Designing a Minibinder for an Algihabitans Response Regulator

The target is a response regulator from Algihabitans, possibly a single domain of it: MARILLIDDDDALREVLRLQLQRANHEVKEASDGRQVLEDPVAWIDWADLVITDLFMPERDGIETLCGLKQNCADLPIIVMSGGGRVQDVEDFLGYATQLGATQALQKPFSRAQLLSAVELALRDRPMRQAAVC

The starting binder has 80 residues: MSAIEEITEEFKDMIDLIIETIPAFLEAIREVIEEAKRTGDKERGRRRIRKLIKSLIKQLKQIVANFLDFVEEKLEEALQ

Here is the predicted structure of the unmutated complex.
């Protein structure tokens, strides 16, 4: 059970993902873009054990969100999602996200099993809840 | 593994993803319907359901497109 901050500007997909995470016994807080999270990191980032964020959001994109999250809490696990498209372009962005500190990456579309596996891996690779230090 | 065997496995994976994706969206639609009944806000419920259906169609299209891209890649490899 983890507190998950879910950031995605696609309201419908975000609703489906929230339901899948809640059915797996996680608590979910939702945001439609990274700007609102970065404007109040105490309210959003300090609460979270894990962030799941879309990489391709319209506001100077999810790379700014990823960098801002890591600047506010370097130990916070982050799963990045990317939209569909050509596989080569998506792999390049996911590689970039990993270099910038993402813990796991998911290429849309993905299954419920892939989502939950990425969550499990992201939480397991992190030391015991050290979010109190951030 | 031959190109045909690789394409067959990818097709099975595509089908599995479709089979998982549809119920996930239908469950979300059911939740929206129940919420609309509780709140009485049927217009918001209708807008959310329309968005869910459009998103489901978008996801299904991407799933099939990814498979077709995989097939094209494997056929190009086989023709070299």
């Amino acid at each position: 059970m983890a507190r998950i901050l879910l950031i995605d500007d696609d309201d419908a997909l975000r609703e489906v993902l929230r339901l899948q995470l809640q059915r797996a016994n996680h608590e979910v807080k939702e945001a439609s873009d990274g700007r609102q999270v970065l404007e109040d990191p105490v309210a959003w980032i300090d609460w979270a054990d894990l962030v799941i964020t879309d990489l391709f959001m319209p506001e100077r994109d999810g790379i700014e969100t990823l960098c801002g999250l890591k600047q506010n809490c370097a130990d916070l696990p982050i799963i990045v999602m990317s939209g569909g498209g050509r596989v080569q372009d998506v792999e390049d962005f996911l590689g970039y996200a990993t270099q910038l500190g993402a813990t796991q990456a998911l290429q849309k579309p993905f299954s419920r099993a892939q989502l939950l596996s990425a969550v499990e891996l992201a939480l397991r690779d992190r030391p015991m809840r050290q979010a109190a230090v951030c | 593994m031959s190109a045909i065997e690789e394409i067959t496995e990818e097709f099975k994976d595509m089908i599995d993803l479709i089979i998982e994706t549809i119920p996930a969206f239908l469950e979300a639609i059911r939740e929206v319907i129940e919420e609309a009944k509780r709140t009485g806000d049927k217009e918001r419920g209708r807008r959310r359901i329309r968005k869910l259906i459009k998103s489901l169609i978008k996801q299904l299209k991407q799933i099939v497109a990814n498979f077709l891209d995989f097939v094209e890649e494997k056929l190009e490899e086989a023709l070299q």

The target site combines a helical stretch, including A12, E15, V16, L19, Q20 and R23, with the surface around G84 to R86 and P109 to R112. Two binder helices lie against it. All structures here are computed, and binding outcomes are judged from those models rather than measured. Each mutant carries substitutions in the binder and is compared with the reference, the best design so far.

Does E to D at position 27, with L to I at 52, help or hurt? Binder E27 forms a salt bridge with target R23, and L52 rests on target A12. It hurts predicted binding. D27 keeps the bridge, but I52 only grazes target A12 and E15, so looser packing may contribute.

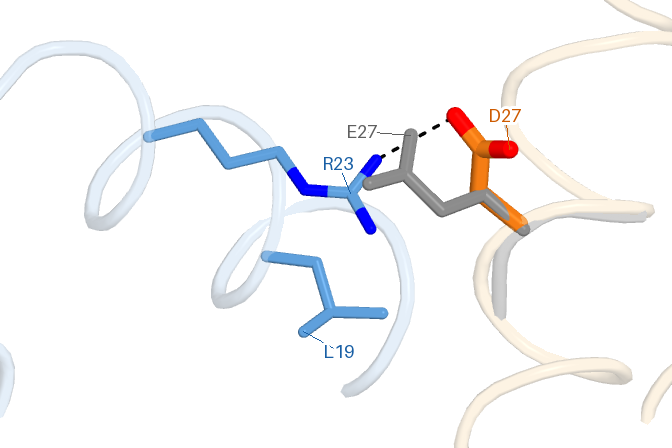
E to D at position 27 near target L19 and R23, with the old side chain gray, the new one orange and target residues blue. The close-ups each come from a single predicted structure, whose polar contacts are dashed; the text goes by what most predictions agree on, which may be fewer bonds.

What is the effect of L to P at position 17 and E to R at 20? L17 lies against target P109, F110 and S111, and E20 against S111. It is very unfavourable in the model, which finds no reliable binding arrangement. Proline probably disrupts the first helix, and arginine may be repelled by target R112.

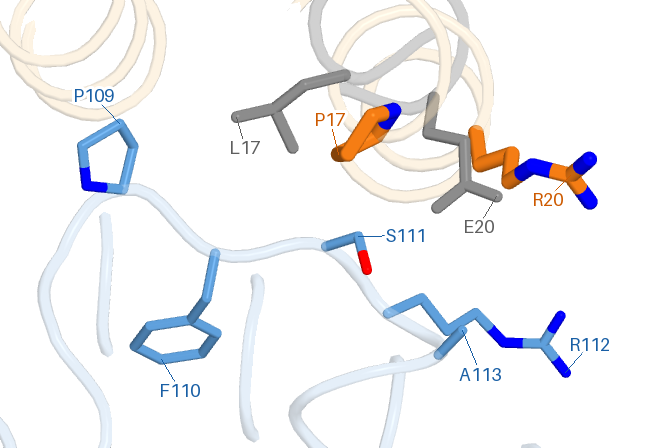
L to P at 17 and E to R at 20, laid onto the earlier pose, near target P109 to A113.

Would A to V at position 24, with E to D at 27, make a stronger or weaker candidate? A24 skims target V16 and Q20, while E27 pairs with target R23. Weaker, the prediction suggests. V24 packs against both neighbours and D27 keeps the bridge, but binder L17 loses target F110, perhaps because the helix shifts.

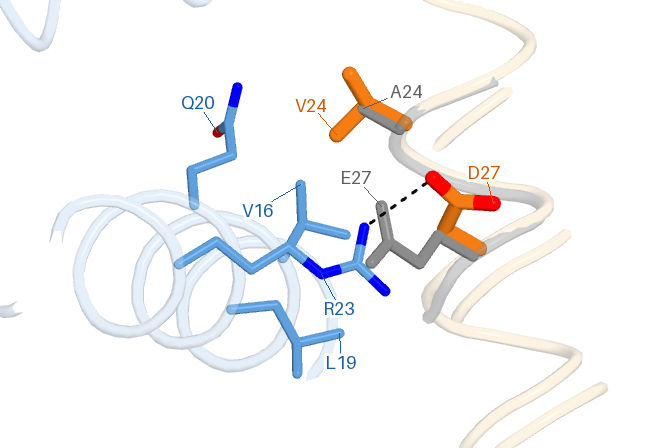
A to V at 24 and E to D at 27, near target V16, L19, Q20 and R23.

Which way does binding move with E to K at position 27, I to V at 63 and N to L at 66? E27 bridges to target R23, I63 rests on target P109, and N66 brushes target G85 and P109. Downward, as modelled. V63 retains P109, L66 meets target Q107, and binder S55 gains a hydrogen bond to target D10. However, K27 puts positive charge beside R23, a likely cost.

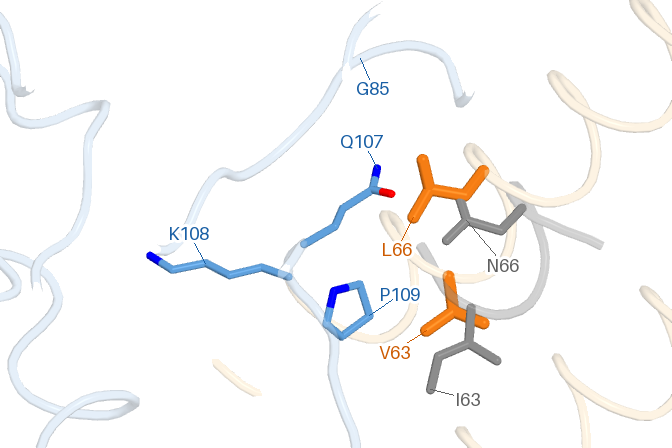
N to L at 66 and I to V at 63, near target G85 and Q107 to P109.

Is A to G at position 28, with R to L at 30, affinity-enhancing, affinity-reducing or neutral? A28 lightly touches target V16 and L19, and R30 has no lasting contact. Affinity-reducing, by prediction. G28 loses V16 and L30 stays clear of the target. Glycine may also loosen the helix.

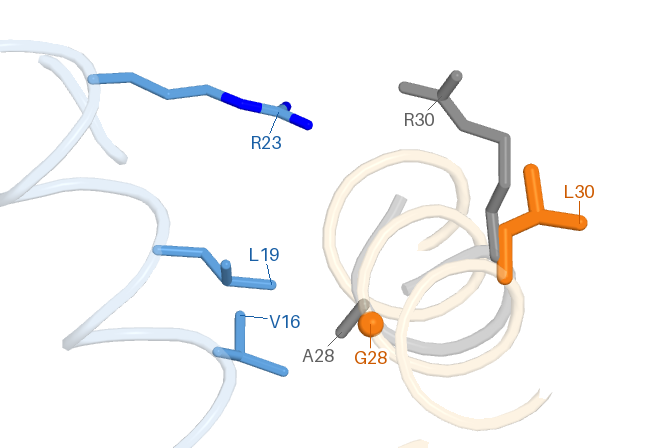
A to G at 28 and R to L at 30, near target V16, L19 and R23.

Is the mutant with R to S at position 30, L to F at 52 and Q to L at 62 better, worse or the same? R30 has no steady partner, L52 meets target A12, and Q62 meets target G84 and P109. About the same, computationally. F52 spreads across target A12, E15 and V16, while binder S55 and Q59 engage target D10 and L13. L62 loses G84 and binder L17 loses target F110, so gains and losses may cancel.

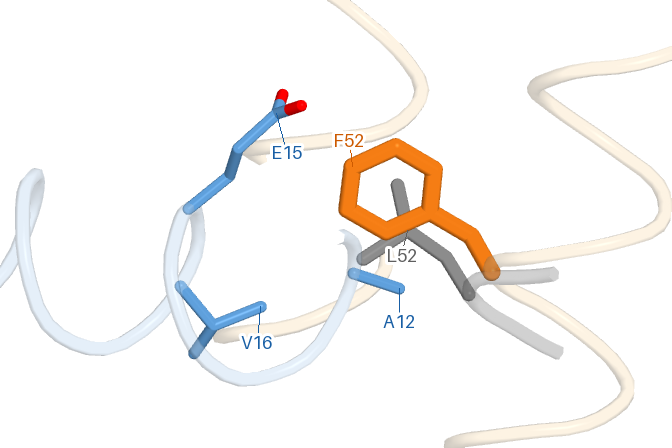
L to F at 52, near target A12, E15 and V16.

Do E to K at position 10, A to K at 28 and Q to N at 59 help or hurt? E10 makes no stable contact, A28 skims target V16 and L19, and Q59 skims target L13 and P109. They hurt predicted binding greatly, leaving no convincing complex. A long, charged lysine at 28 may fit poorly against that hydrophobic patch.

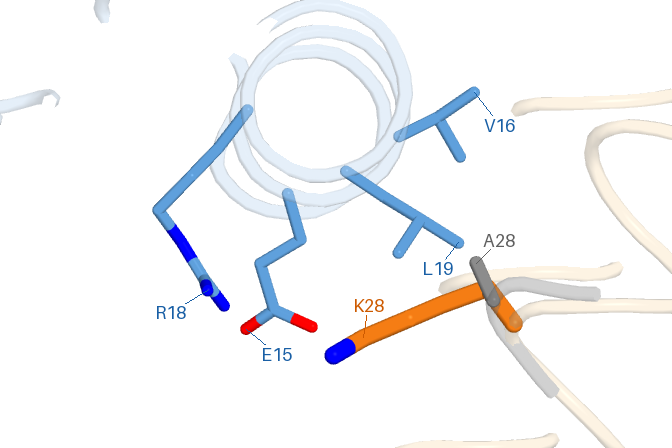
A to K at 28, near target E15, V16, R18 and L19.

How do L to W at position 17, V to H at 32 and L to I at 52 affect binding? L17 covers target P109 to S111, V32 grazes target E15, and L52 meets target A12. Very unfavourably, the model says. W17 keeps its partners and hydrogen-bonds to the F110 backbone, H32 hydrogen-bonds to E15, and I52 loosens on A12. These contacts do not explain so large a drop.

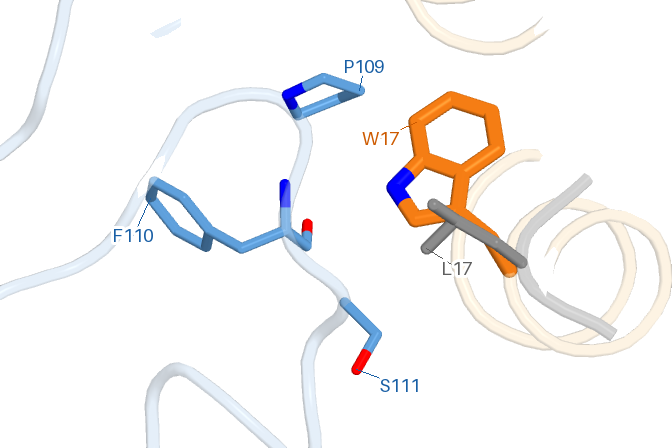
L to W at 17, near target P109, F110 and S111.

Would L to A at position 17 and E to Q at 20 strengthen or weaken the candidate? Both original residues touch target S111, and L17 also covers P109 and F110. It seems much weaker, with no dependable placement predicted. Alanine removes most of the hydrophobic side chain, and glutamine removes a negative charge near target R112. Either could matter.

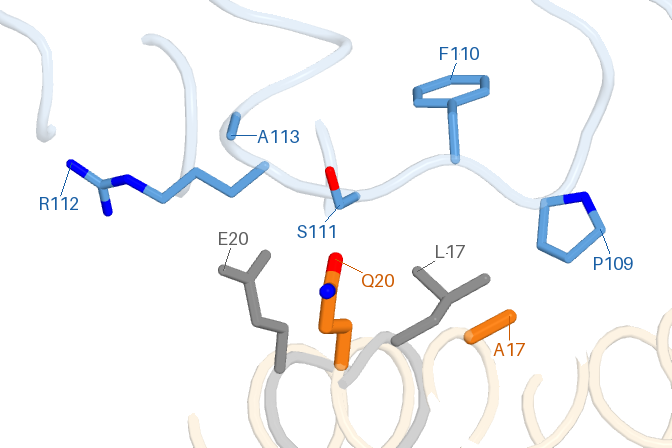
L to A at 17 and E to Q at 20, near target P109 to A113.

In which direction do L to Y at position 17, F to A at 25 and E to Q at 31 take binding? L17 sits on target P109 to S111, F25 on target V16, and E31 touches target L19 while bridging to R23. Steeply downward in the prediction, with no trustworthy complex. Three interface residues change together, so the cause cannot be isolated.

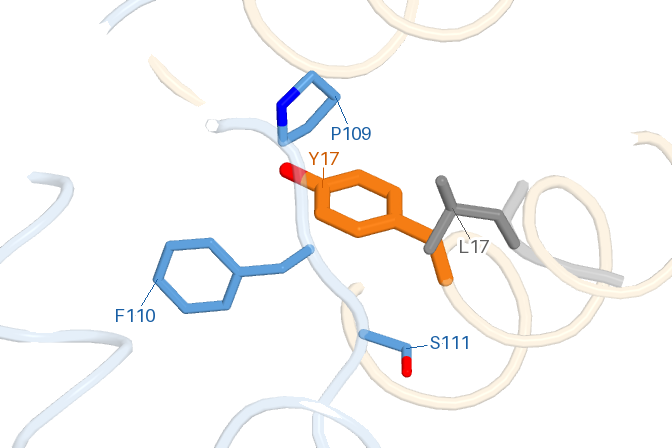
L to Y at 17, near target P109, F110 and S111.

Do L to K at position 17, A to G at 28 and L to M at 52 enhance or reduce affinity? The originals touch target P109 to S111, V16 and L19 (lightly), and A12, respectively. They sharply reduce expected affinity, and the binder's placement becomes uncertain. Lysine's charge probably suits the surface at P109 and F110 poorly.

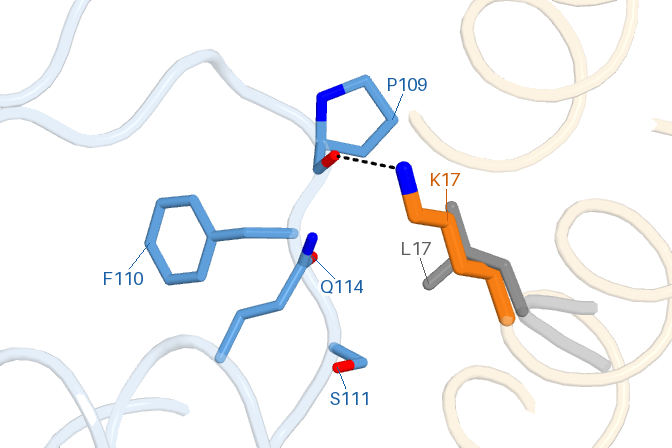
L to K at 17, near target P109, F110, S111 and Q114.

Is K to F at position 51, with L to P at 52, better or worse than the reference? K51 brushes target D11 and A12, and L52 rests on A12. Far worse, as computed, with no credible docking. Proline lacks the backbone hydrogen that a helix needs and probably distorts the second helix.

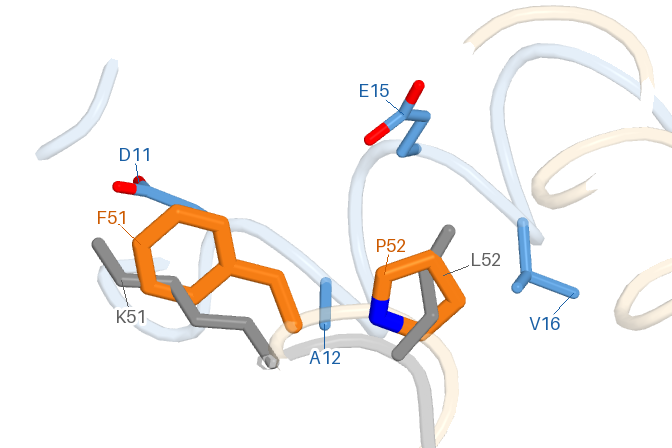
K to F at 51 and L to P at 52, laid onto the earlier pose, near target D11, A12, E15 and V16.

Do L to V at position 17, E to D at 27 and L to F at 52 help or hurt? The originals engage target P109 to S111, R23 and A12, respectively. They hurt badly in the model. D27 keeps its bridge and F52 packs broadly, but V17 has no lasting contact, suggesting that valine is too short to anchor here.

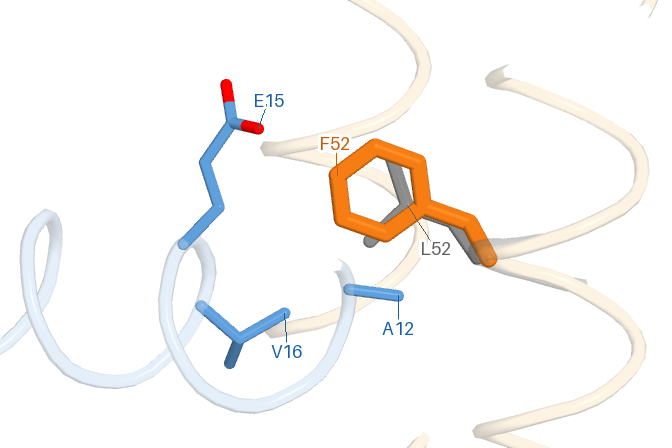
L to F at 52, near target A12, E15 and V16.

What is the effect of E to D at position 20 and P to S at 23? E20 leans on target S111, and binder P23 has no steady contact. Favourable: predicted binding improves, and this mutant becomes the reference. D20 keeps S111 and adds a hydrogen bond to the target R112 backbone, which its shorter side chain may suit. S23 makes no steady contact, though removing proline could regularise the helix.

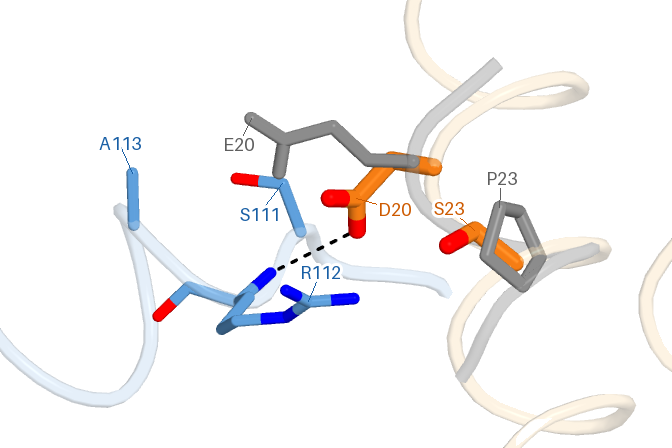
E to D at 20 and P to S at 23, near target S111, R112 and A113.

Would F to T at position 25 and L to H at 52 give a stronger or weaker candidate? F25 lies on target V16, and L52 on target A12. Neither; it seems about equivalent in the model, so the reference stays. T25 nearly loses V16, while H52 keeps A12 and hydrogen-bonds to target E15, possibly compensating.

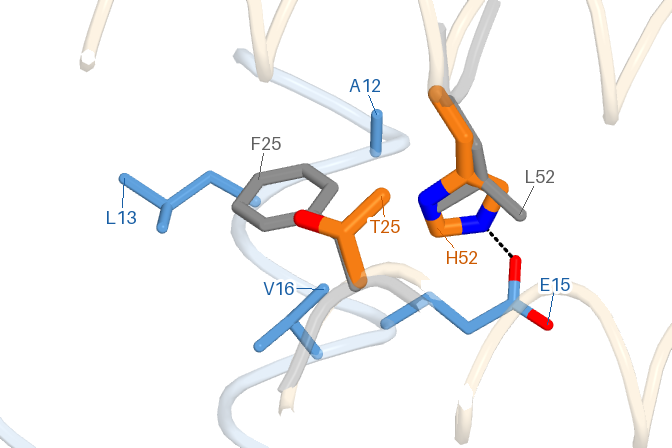
F to T at 25 and L to H at 52, near target A12, L13, E15 and V16.

Which way does binding shift with E to K at position 43, Q to N at 59 and A to K at 65? Only Q59 touches the target, lightly, at L13 and P109. There is little predicted change, and none is kept. N59 still grazes P109 and neither lysine engages the target. This suggests that N59 was not the main cause of the earlier loss alongside K10 and K28.

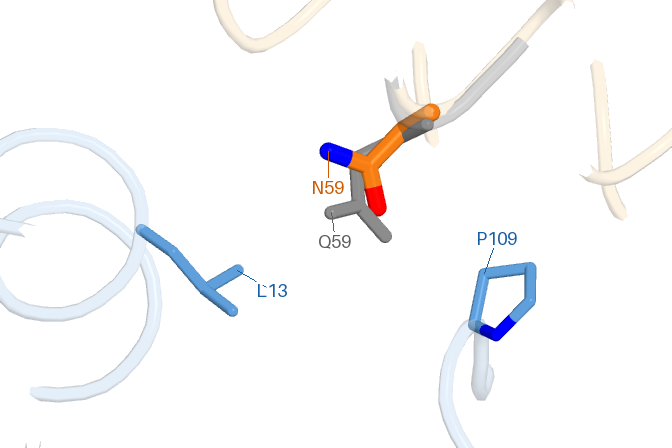
Q to N at 59, near target L13 and P109.

Are A to M at position 24, K to E at 54 and D to E at 69 together affinity-enhancing, affinity-reducing or neutral? A24 skims target V16 and Q20, K54 has no steady partner, and D69 touches target R86. Affinity-enhancing, by prediction, and all are kept. M24 packs against target Q20, S111 and R112, and E69 forms a salt bridge with R86, while E54 stays unengaged. Binder D20 gains a salt bridge and S23 a hydrogen bond to target R112, and E27 hydrogen-bonds to target Q20. Longer reach at 24 and 69 plausibly helps, though neither is tested alone.

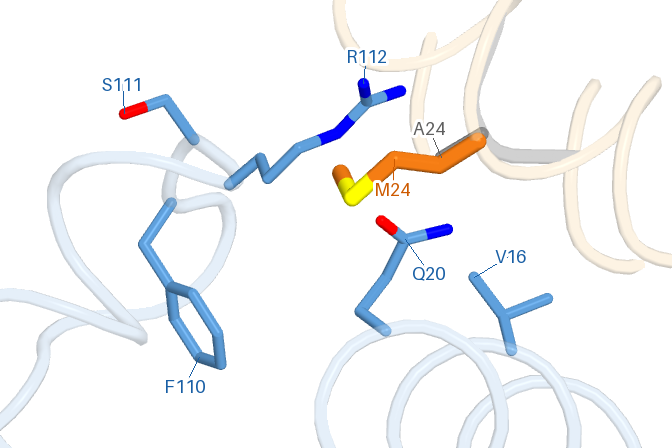
A to M at 24, near target V16, Q20 and F110 to R112.

This last mutant is the best overall, with a confidently modelled interface and far better predicted binding than the start. It carries D20, S23, M24, E54 and E69: MSAIEEITEEFKDMIDLIIDTISMFLEAIREVIEEAKRTGDKERGRRRIRKLIESLIKQLKQIVANFLEFVEEKLEEALQ

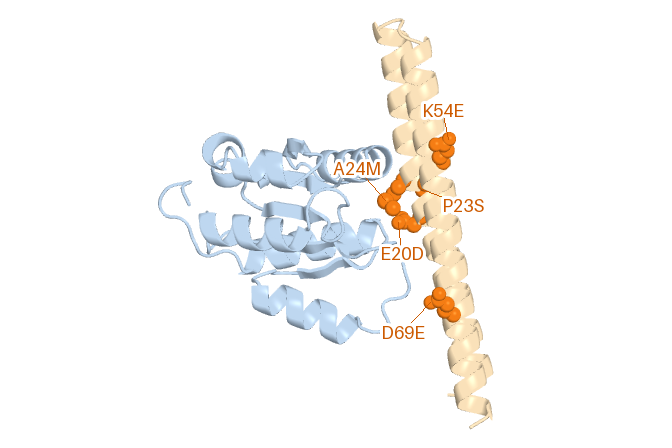
The final complex, with the target pale blue, the binder pale orange and side chains that differ from the start as orange spheres.

What does this target want from a binder? The predictions favor leucine at binder position 17, against target P109 to S111. Every mutant replacing it fares far worse, although each carries other substitutions too. They also favor a long, flexible hydrophobic side chain at 24, with alanine at 28 beside target V16. Acidic residues suit the target's arginines: D20 at R112, supported by S23; E27 at R23 and R112; and E69 and E73 at R86. Binder R48 and K58 complement target E15 and D10, while Q62 and I63 cover target P109.

Positions 25 and 52 appear more adaptable, with threonine at 25 and phenylalanine or histidine at 52 tolerated in some combinations. The predictions argue against proline in the contacting helices, positive charge at 20 or 27, and glycine or lysine at 28. Aspartate at 27 and isoleucine at 52 also appear only in mutants predicted to bind less well.